# Design review: a nanobody against an archaeal DUF3850 protein

The starting design is a nanobody that lies across the β-strands of its target, a DUF3850 domain-containing protein from an archaeon. All structures and binding outcomes here are model predictions; none comes from an experiment.

Target sequence: MIIHELKTVNPYFNDIWNRIKNFDVRLNDRDFKVNDYVLLREFDPTTLNKYLFREILCRIYYIFKDSKFLKKNIIIIGIHIIEKVRLK

Starting nanobody: DVQLVESGGGLVQAGGSLGLSCAASGTISRRSLVGWYRQAPGKQREMVATSYSEDYLNYADSAKGRFTISRDNAKNTVYLQMNSLKPEDTAVYYCNYWNLGRRRRPPSYWGQGTQVTVSS

This is the structural model for those sequences.
């Protein structure tokens, strides 16, 4: 599959939305590859426990998973924003 | 459900050109990611070219300058024009489609592939 749908919580979602950061740190729980696409879906894991109304379509341009610098099973993906979308 | 059928593969000499088509059984929406991927024997499937909407195109380094992805939404068809073909382009070529315009998103769809063989 070429698109990874990822639950993304604040403040990290908002930081990417506002172009403050261009990377995402998460568990390496799937086969991420350079040139794969990522759909970041804003998610509230607390009171609402549901997806909110913003999404960011991105492309992976870089992958860093060197265990000398990261805990096992942690990956950093460099992302290029393609489109920011407000649902509704 | 969307079914995808690739066509246009065949045998061509190095330096030649070949046009691939991917016919979709359903409507290809504006907010859709379509792509061409290829797999040579014993290798992993790799991206060749992708298109999001009509405005965002991405090519693998191996395809840049030689291959062109396009779409005809009236015909629900995606194309890959391949020029200056090399023996290393020999692979089965697959198209792929994902509709991001729906709130409930089905899994992406793959066609069965079309063989491209480039002889030296």
């Amino acid at each position: 599959m070429i698109i990874h749908e990822l639950k993304t919580v604040n403040p990290y979602f908002n930081d990417i939305w506002n172009r403050i950061k261009n990377f995402d740190v998460r568990l390496n729980d799937r086969d991420f590859k350079v040139n794969d696409y990522v759909l970041l879906r804003e998610f509230d894991p607390t009171t609402l426990n549901k997806y909110l109304f913003r999404e960011i379509l991105c492309r992976i341009y870089y992958i860093f998973k060197d265990s000398k610098f990261l805990k096992k099973n942690i990956i950093i993906i460099g992302i290029h924003i393609i489109e920011k979308v407000r649902l509704k | 459900d969307v079914q995808l059928v690739e066509s246009g593969g065949g045998l061509v000499q190095a330096g030649g050109s070949l046009g691939l088509s991917c016919a979709a059984s359903g409507t290809i929406s504006r907010r859709s990611l379509v792509g061409w991927y290829r797999q040579a024997p014993g290798k992993q499937r790799e991206m060749v070219a992708t298109s999001y909407s009509e405005d965002y195109l991405n090519y693998a380094d191996s395809a840049k300058g030689r291959f062109t992805i396009s779409r005809d939404n009236a015909k629900n068809t995606v194309y890959l024009q391949m020029n200056s073909l090399k023996p290393e382009d020999t692979a089965v070529y697959y198209c792929n489609y994902w509709n991001l315009g729906r709130r409930r998103r089905p899994p992406s769809y793959w066609g069965q592939g079309t063989q491209v063989t480039v002889s030296s």

Numbering is sequential along each chain, not by an antibody scheme. The target presents a hydrophobic patch of Met1, Ile3, Tyr37, Leu39, Leu57 and Ile82, bordered by Glu5, Arg41, Glu55, Arg59 and Glu83. All three binder loops, CDR1 to CDR3, reach this face. Replacements are always in the binder, and the parent sequence is the best design so far.

## L33F, S53A, N58Q and R105P

Leu33 in CDR1 touches target Ile3 and Tyr37, while Ser53 has no steady partner. Asn58 in CDR2 hydrogen-bonds to target Asn35, and Arg105 in CDR3 pairs with Glu55 near the like-charged Arg41.

The variant is predicted to bind better than the start and becomes the parent sequence. The pose shifts: Phe33 additionally reaches target Met1 and Leu57, Gln58 bonds to Tyr37, and Pro105 only grazes Glu5. Binder Arg31 now pairs with Glu55. Fuller coverage of the hydrophobic patch may help, though no replacement is isolated.

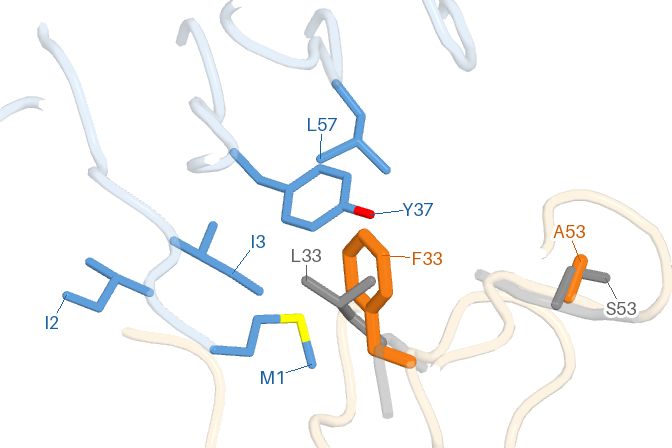
L33F and S53A with target Met1, Ile3, Tyr37 and Leu57; old side chains are gray, new ones orange and target residues blue. Each close-up shows one of several predicted models, with close polar atoms joined by dashes; the text follows the consensus of the predictions, so the two can differ.

## W98V and R104F

In CDR3, Trp98 rests on target Met1 and Ile3. Arg104 touches Glu5 and Leu39 and pairs with Glu55, but sits near Arg41.

Together they boost predicted binding, and both are carried forward. Val98 only brushes its partners, while Phe104 retains Glu5 and Leu39. Removing repulsion from target Arg41 may outweigh the lost salt bridge.

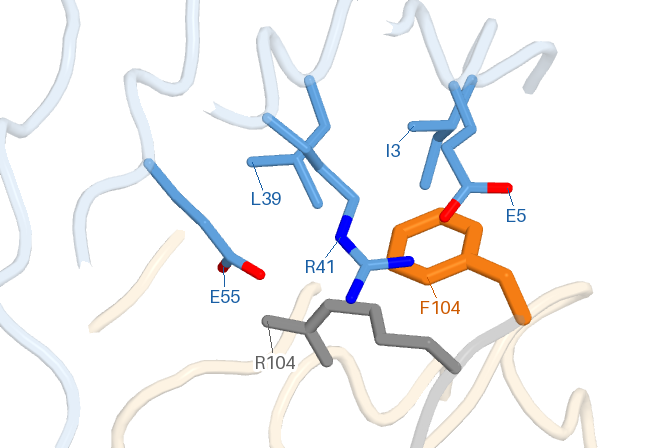
R104F with target Glu5, Leu39, Arg41 and Glu55.

## F33Y and P106V

Phe33 sits among target Met1, Ile3, Tyr37 and Leu57; Pro106 in CDR3 grazes Ile3.

The model expects binding to fall sharply, so the parent stays. It cannot place the variant reliably. A hydroxyl may be unwelcome in the hydrophobic patch, or the loop may need proline's rigidity.

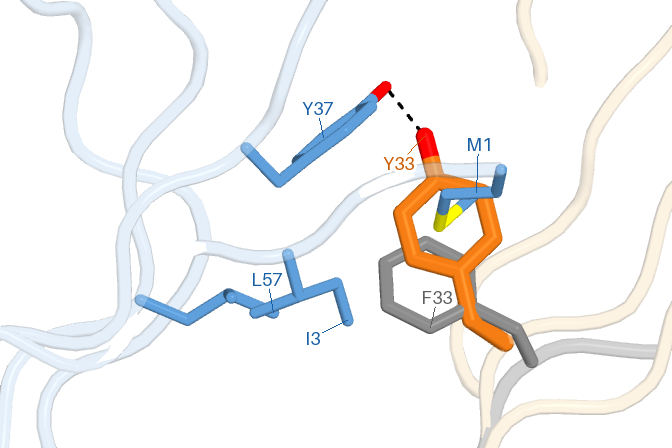
F33Y with target Met1, Ile3, Tyr37 and Leu57.

## S32N, R102P, R103Y and F104R

Ser32 in CDR1 and Arg102 and Arg103 in CDR3 have no steady partners. Phe104 lies against target Glu5 and Leu39.

Predicted binding seems lower than for the parent, which is kept. Only Arg104 of the new residues engages the target, pairing with Glu55 beside Arg41. Binder Arg30 and Arg31 lose salt bridges to Glu83 and Glu55, so the new pairing may merely displace an existing one.

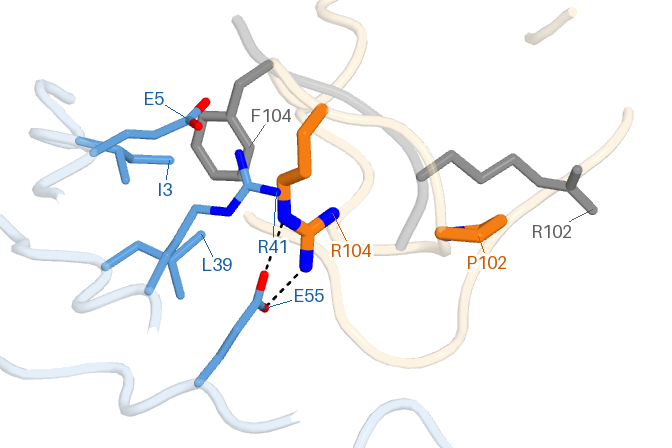
F104R and R102P with target Leu39, Arg41 and Glu55.

## V98E and F104R

Val98 lightly touches target Met1 and Ile3, and Phe104 covers Leu39.

Introducing these replacements is expected to lower binding, and neither is kept. Glu98 puts a charge against hydrophobic Ile3, while Arg104 again takes Glu55 from binder Arg31 and approaches target Arg41. Either could be costly.

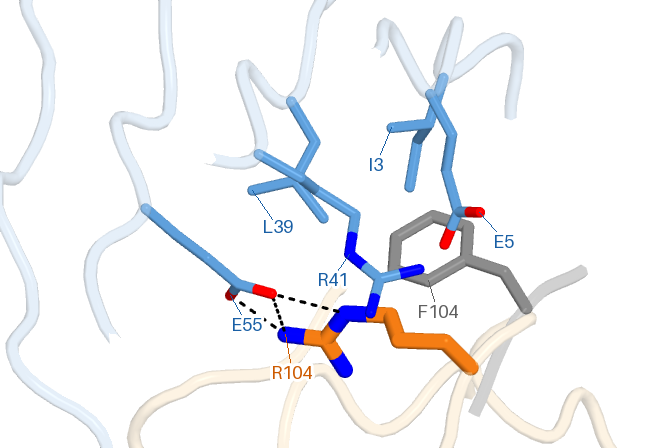
F104R with target Glu5, Leu39, Arg41 and Glu55.

## Y52L and Y56F

In CDR2, Tyr52 contacts target Leu57 and Ile82 and hydrogen-bonds to Glu83. Tyr56 leans on Ile82.

Of the two designs, the parent is by far the better predicted binder. The variant has no dependable pose. Leucine offers neither a ring nor a hydroxyl, making position 52 the likelier cause.

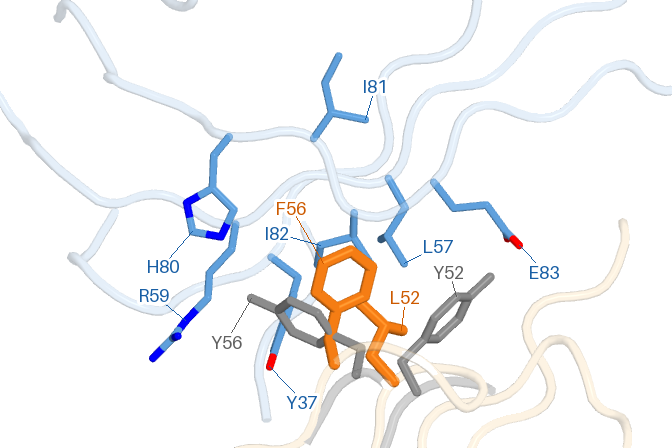
Y52L and Y56F, laid onto the parent's pose, with target Leu57, Ile82 and Glu83.

## F33L and Y56D

Phe33 spans the patch from target Met1 to Leu57, and Tyr56 covers Ile82.

This pair greatly reduces predicted binding and is dropped. Leu33 no longer reaches target Leu57. Asp56 gains a salt bridge to Arg59 and a hydrogen bond to target Tyr37, which apparently cannot make up for two lost rings.

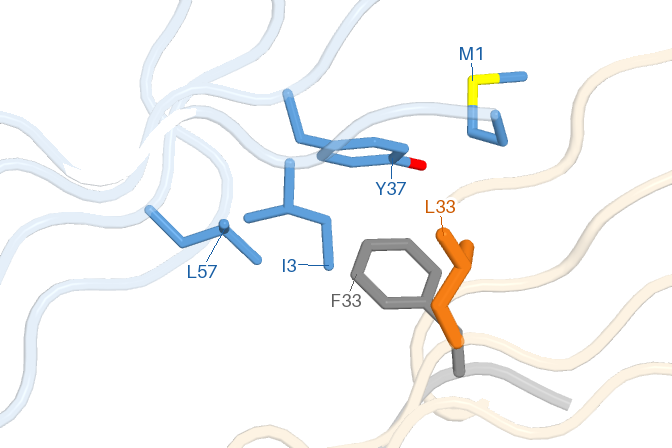
F33L with target Met1, Ile3, Tyr37 and Leu57.

## F33L and T50I

Phe33 and, from CDR2, Thr50 both touch target Met1.

Binding is expected to fall, leaving the parent in place. Ile50 adds contact with target Tyr37, but Leu33 again misses Leu57, suggesting that phenylalanine's reach matters.

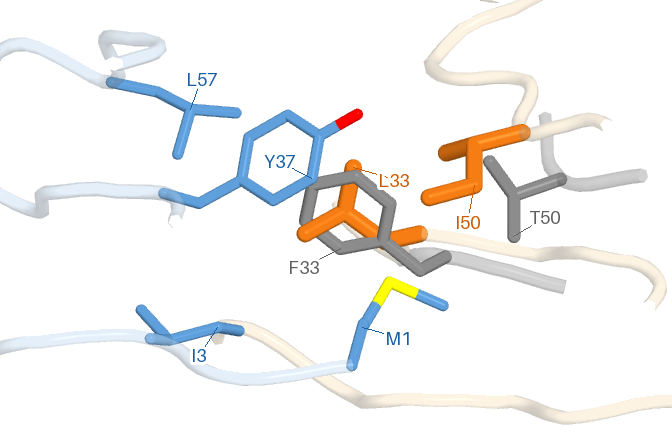
F33L and T50I with target Met1, Ile3, Tyr37 and Leu57.

## R30K and L57T

Arg30 in CDR1 forms a salt bridge with target Glu83. Binder Leu57, in CDR2, has no steady partner.

The variant looks weaker in the model and is set aside. Neither new residue holds a target contact. Lysine keeps the charge, but may lack the reach and forked tip with which arginine grips a carboxylate.

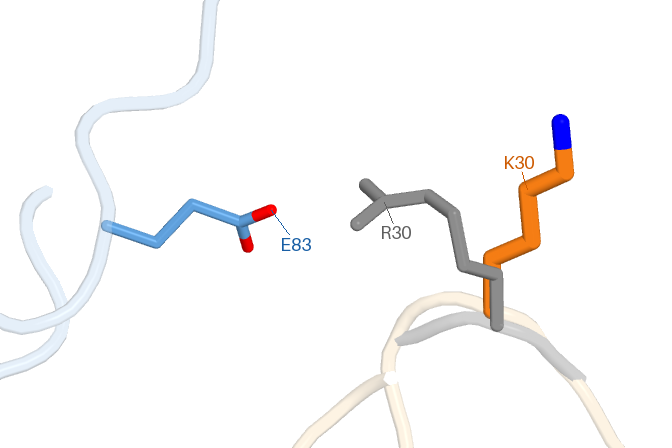
R30K with target Glu83.

## R31V and F104R

Arg31 in CDR1 pairs with target Glu55 and touches Val85; Phe104 meets Glu5 and Leu39.

These replacements are predicted to lower binding steeply, so the parent stands. Val31 loses both partners. Arg104 pairs with Glu55 but, perhaps because target Arg41 is so near, seems a poor substitute.

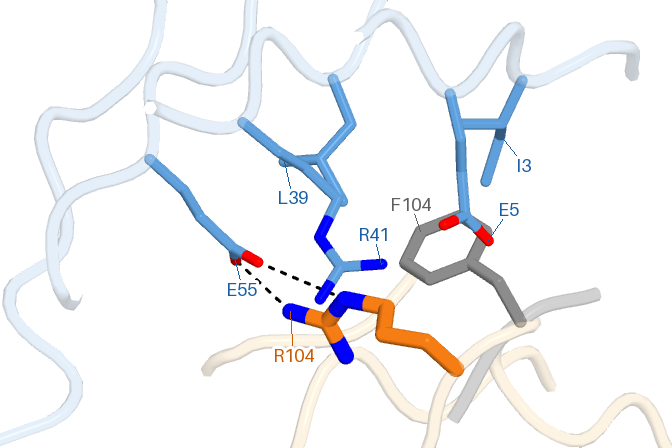
F104R with target Glu5, Leu39, Arg41 and Glu55.

## R31K, Y52E, Y56R and V98A

Arg31 holds target Glu55, Tyr52 and Tyr56 flank Ile82, and Val98 grazes Met1 and Ile3.

The model strongly prefers the parent, which remains. The pose moves: Glu52 pairs with target Arg59, Lys31 disengages, Arg56 only skims Ile82, and Ala98 touches Met1. Binder Phe33 loses Ile3 and Leu57, so the new charge pair probably comes at the expense of hydrophobic contact.

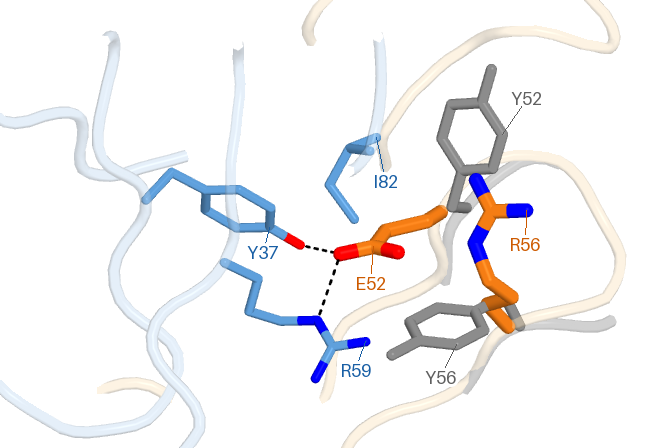
Y52E and Y56R, with the parent laid onto the new pose, beside target Tyr37, Arg59 and Ile82.

## F33Y and Y56W

Phe33 occupies the hydrophobic patch, and Tyr56 rests against target Ile82.

The pair cuts predicted binding heavily and is discarded. No trustworthy pose emerges. Tyr33 is common to this result and the earlier one with P106V, which casts suspicion on its hydroxyl, although tryptophan's bulk could contribute.

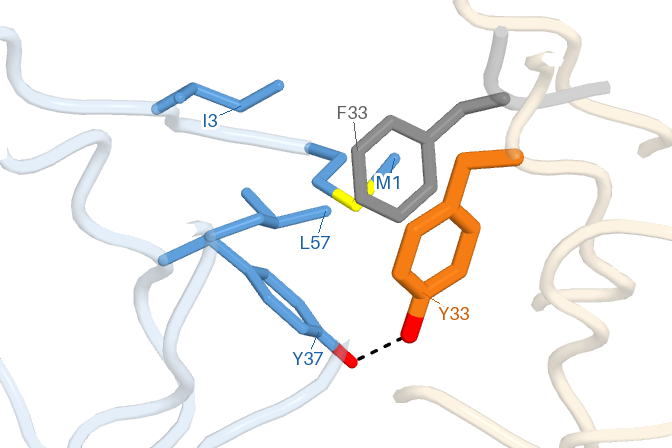
F33Y with target Met1, Ile3, Tyr37 and Leu57.

## R31A, Q58Y, L100M and F104K

Arg31 pairs with target Glu55, and Gln58 now hydrogen-bonds to Arg59. In CDR3, Leu100 touches target Leu57 and Phe104 touches Leu39.

The model expects a large fall in binding, and the parent is retained. With the pose uncertain, contacts cannot single out a cause. Losing Arg31 and putting a positive charge near target Arg41 are both plausible.

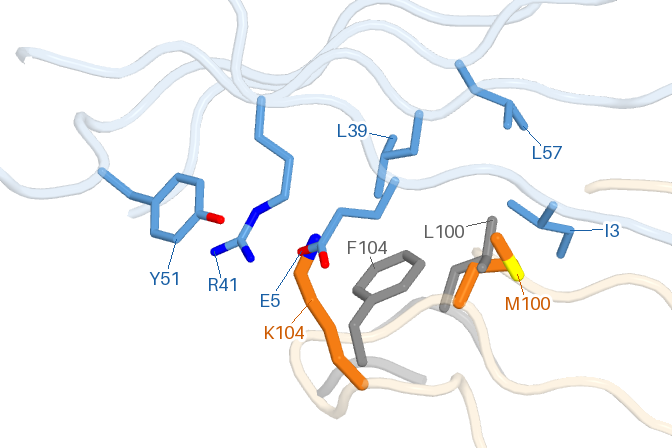
L100M and F104K, laid onto the parent's pose, with target Leu39, Arg41 and Leu57.

## F104Y and S108Q

Phe104 lies against target Glu5 and Leu39, while Ser108 in CDR3 has no steady partner.

Predicted binding is higher, making this variant the parent sequence. Tyr104 keeps those contacts, adds Arg41 and hydrogen-bonds to Glu55. Gln108 bonds to the backbone of target Met1. Both may help, and tyrosine notably reaches Glu55 without bringing a charge toward Arg41.

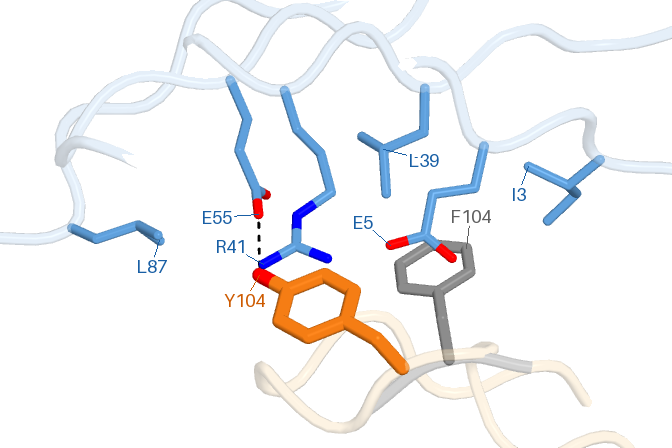
F104Y with target Glu5, Leu39, Arg41 and Glu55.

## Y56R and Y104P

Tyr56 touches target Ile82, and Tyr104 spans Glu5, Leu39, Arg41 and Glu55.

Introducing these is expected to weaken binding greatly; the parent stays. Arg56 bonds to the backbone of Ile82, but Pro104 retains only Arg41. Uncovering Leu39 and releasing Glu55 probably costs more than that bond returns.

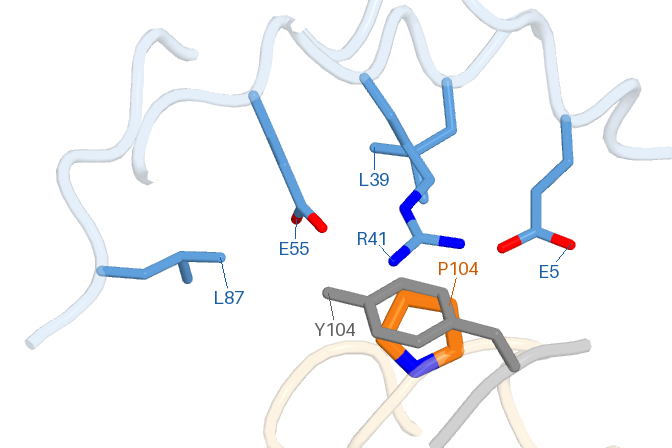
Y104P with target Glu5, Leu39, Arg41 and Glu55.

## Y52K and Y104W

Tyr52 and Tyr104 each combine ring contact with a hydrogen bond, to target Glu83 and Glu55 respectively.

The parent is much the stronger predicted binder and is kept. Lys52 pairs with Glu83 but loses Ile82, and binder Arg30 loses its own Glu83 salt bridge. Trp104 lies toward target Ile3, His4 and Glu5, perhaps too bulky for tyrosine's place.

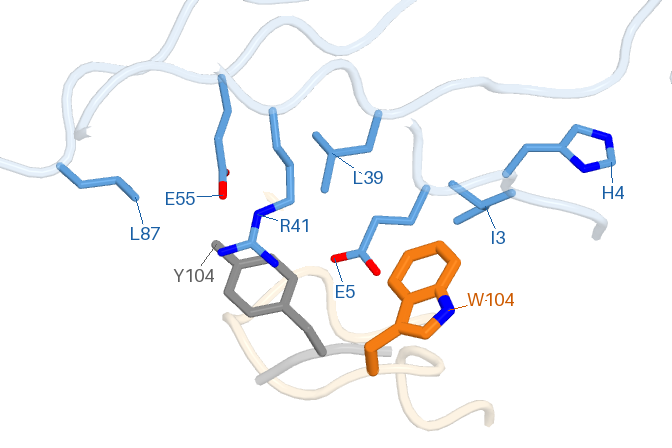
Y104W with target Ile3, His4, Glu5, Leu39 and Glu55.

## Y52L and Y104F

Tyr52 covers target Leu57 and Ile82, and Tyr104 covers Leu39; each bonds to a glutamate.

The pair sharply reduces predicted binding and is not adopted. The model finds no convincing placement. Phe104 was tolerated in an earlier parent, whereas both Leu52 variants lack a reliable pose, pointing mainly to position 52.

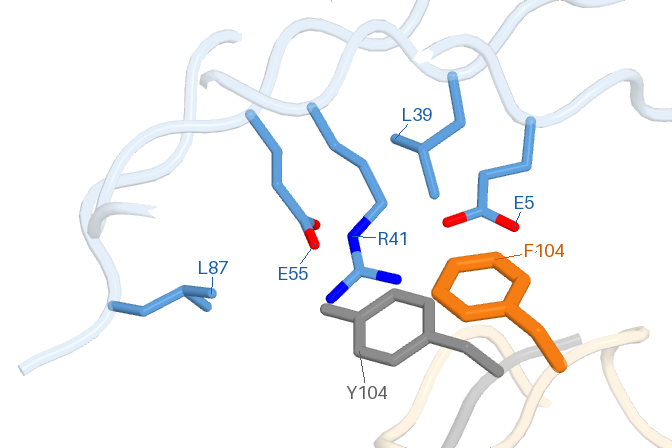
Y104F with target Glu5, Leu39, Arg41 and Glu55.

## The resulting design

The best design is the F104Y and S108Q variant, which also carries L33F, S53A, N58Q, W98V and R105P. It has a confidently modelled interface and far better predicted binding than the start.

Final sequence: DVQLVESGGGLVQAGGSLGLSCAASGTISRRSFVGWYRQAPGKQREMVATSYAEDYLQYADSAKGRFTISRDNAKNTVYLQMNSLKPEDTAVYYCNYVNLGRRYPPPQYWGQGTQVTVSS

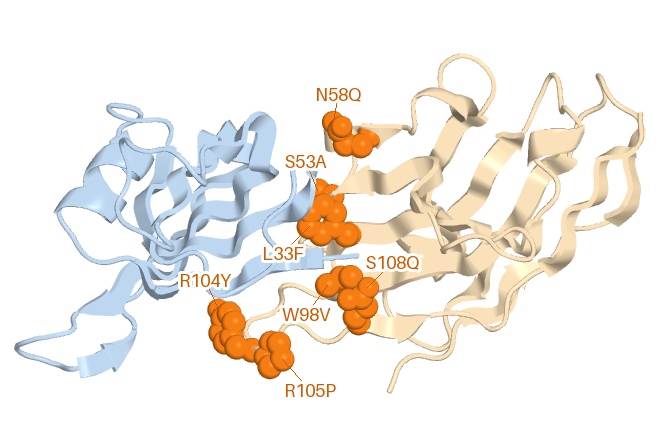
The final complex, with target pale blue, binder pale orange and side chains that differ from the start as orange spheres.

## What this target wants

Because replacements came in groups, each preference is an inference. The predictions favor aromatic cover over the hydrophobic strands: binder Phe33 across target Met1, Ile3, Tyr37 and Leu57, with Tyr52 and Tyr56 around Ile82. Binder Val98 and Leu100 add nonpolar support.

At the rim, they favor tyrosines at binder positions 52 and 104, whose rings cover hydrophobic residues while their hydroxyls can reach target Glu83 and Glu55. Binder Arg30 and Arg31 supply salt bridges to those glutamates, and Gln108 holds the target's N-terminal backbone.

The predictions disfavor leucine or tyrosine at binder position 33, lysine in place of the CDR1 arginines, and a positive charge, proline or tryptophan at 104. Above all, they argue against trading an interface ring for a salt bridge.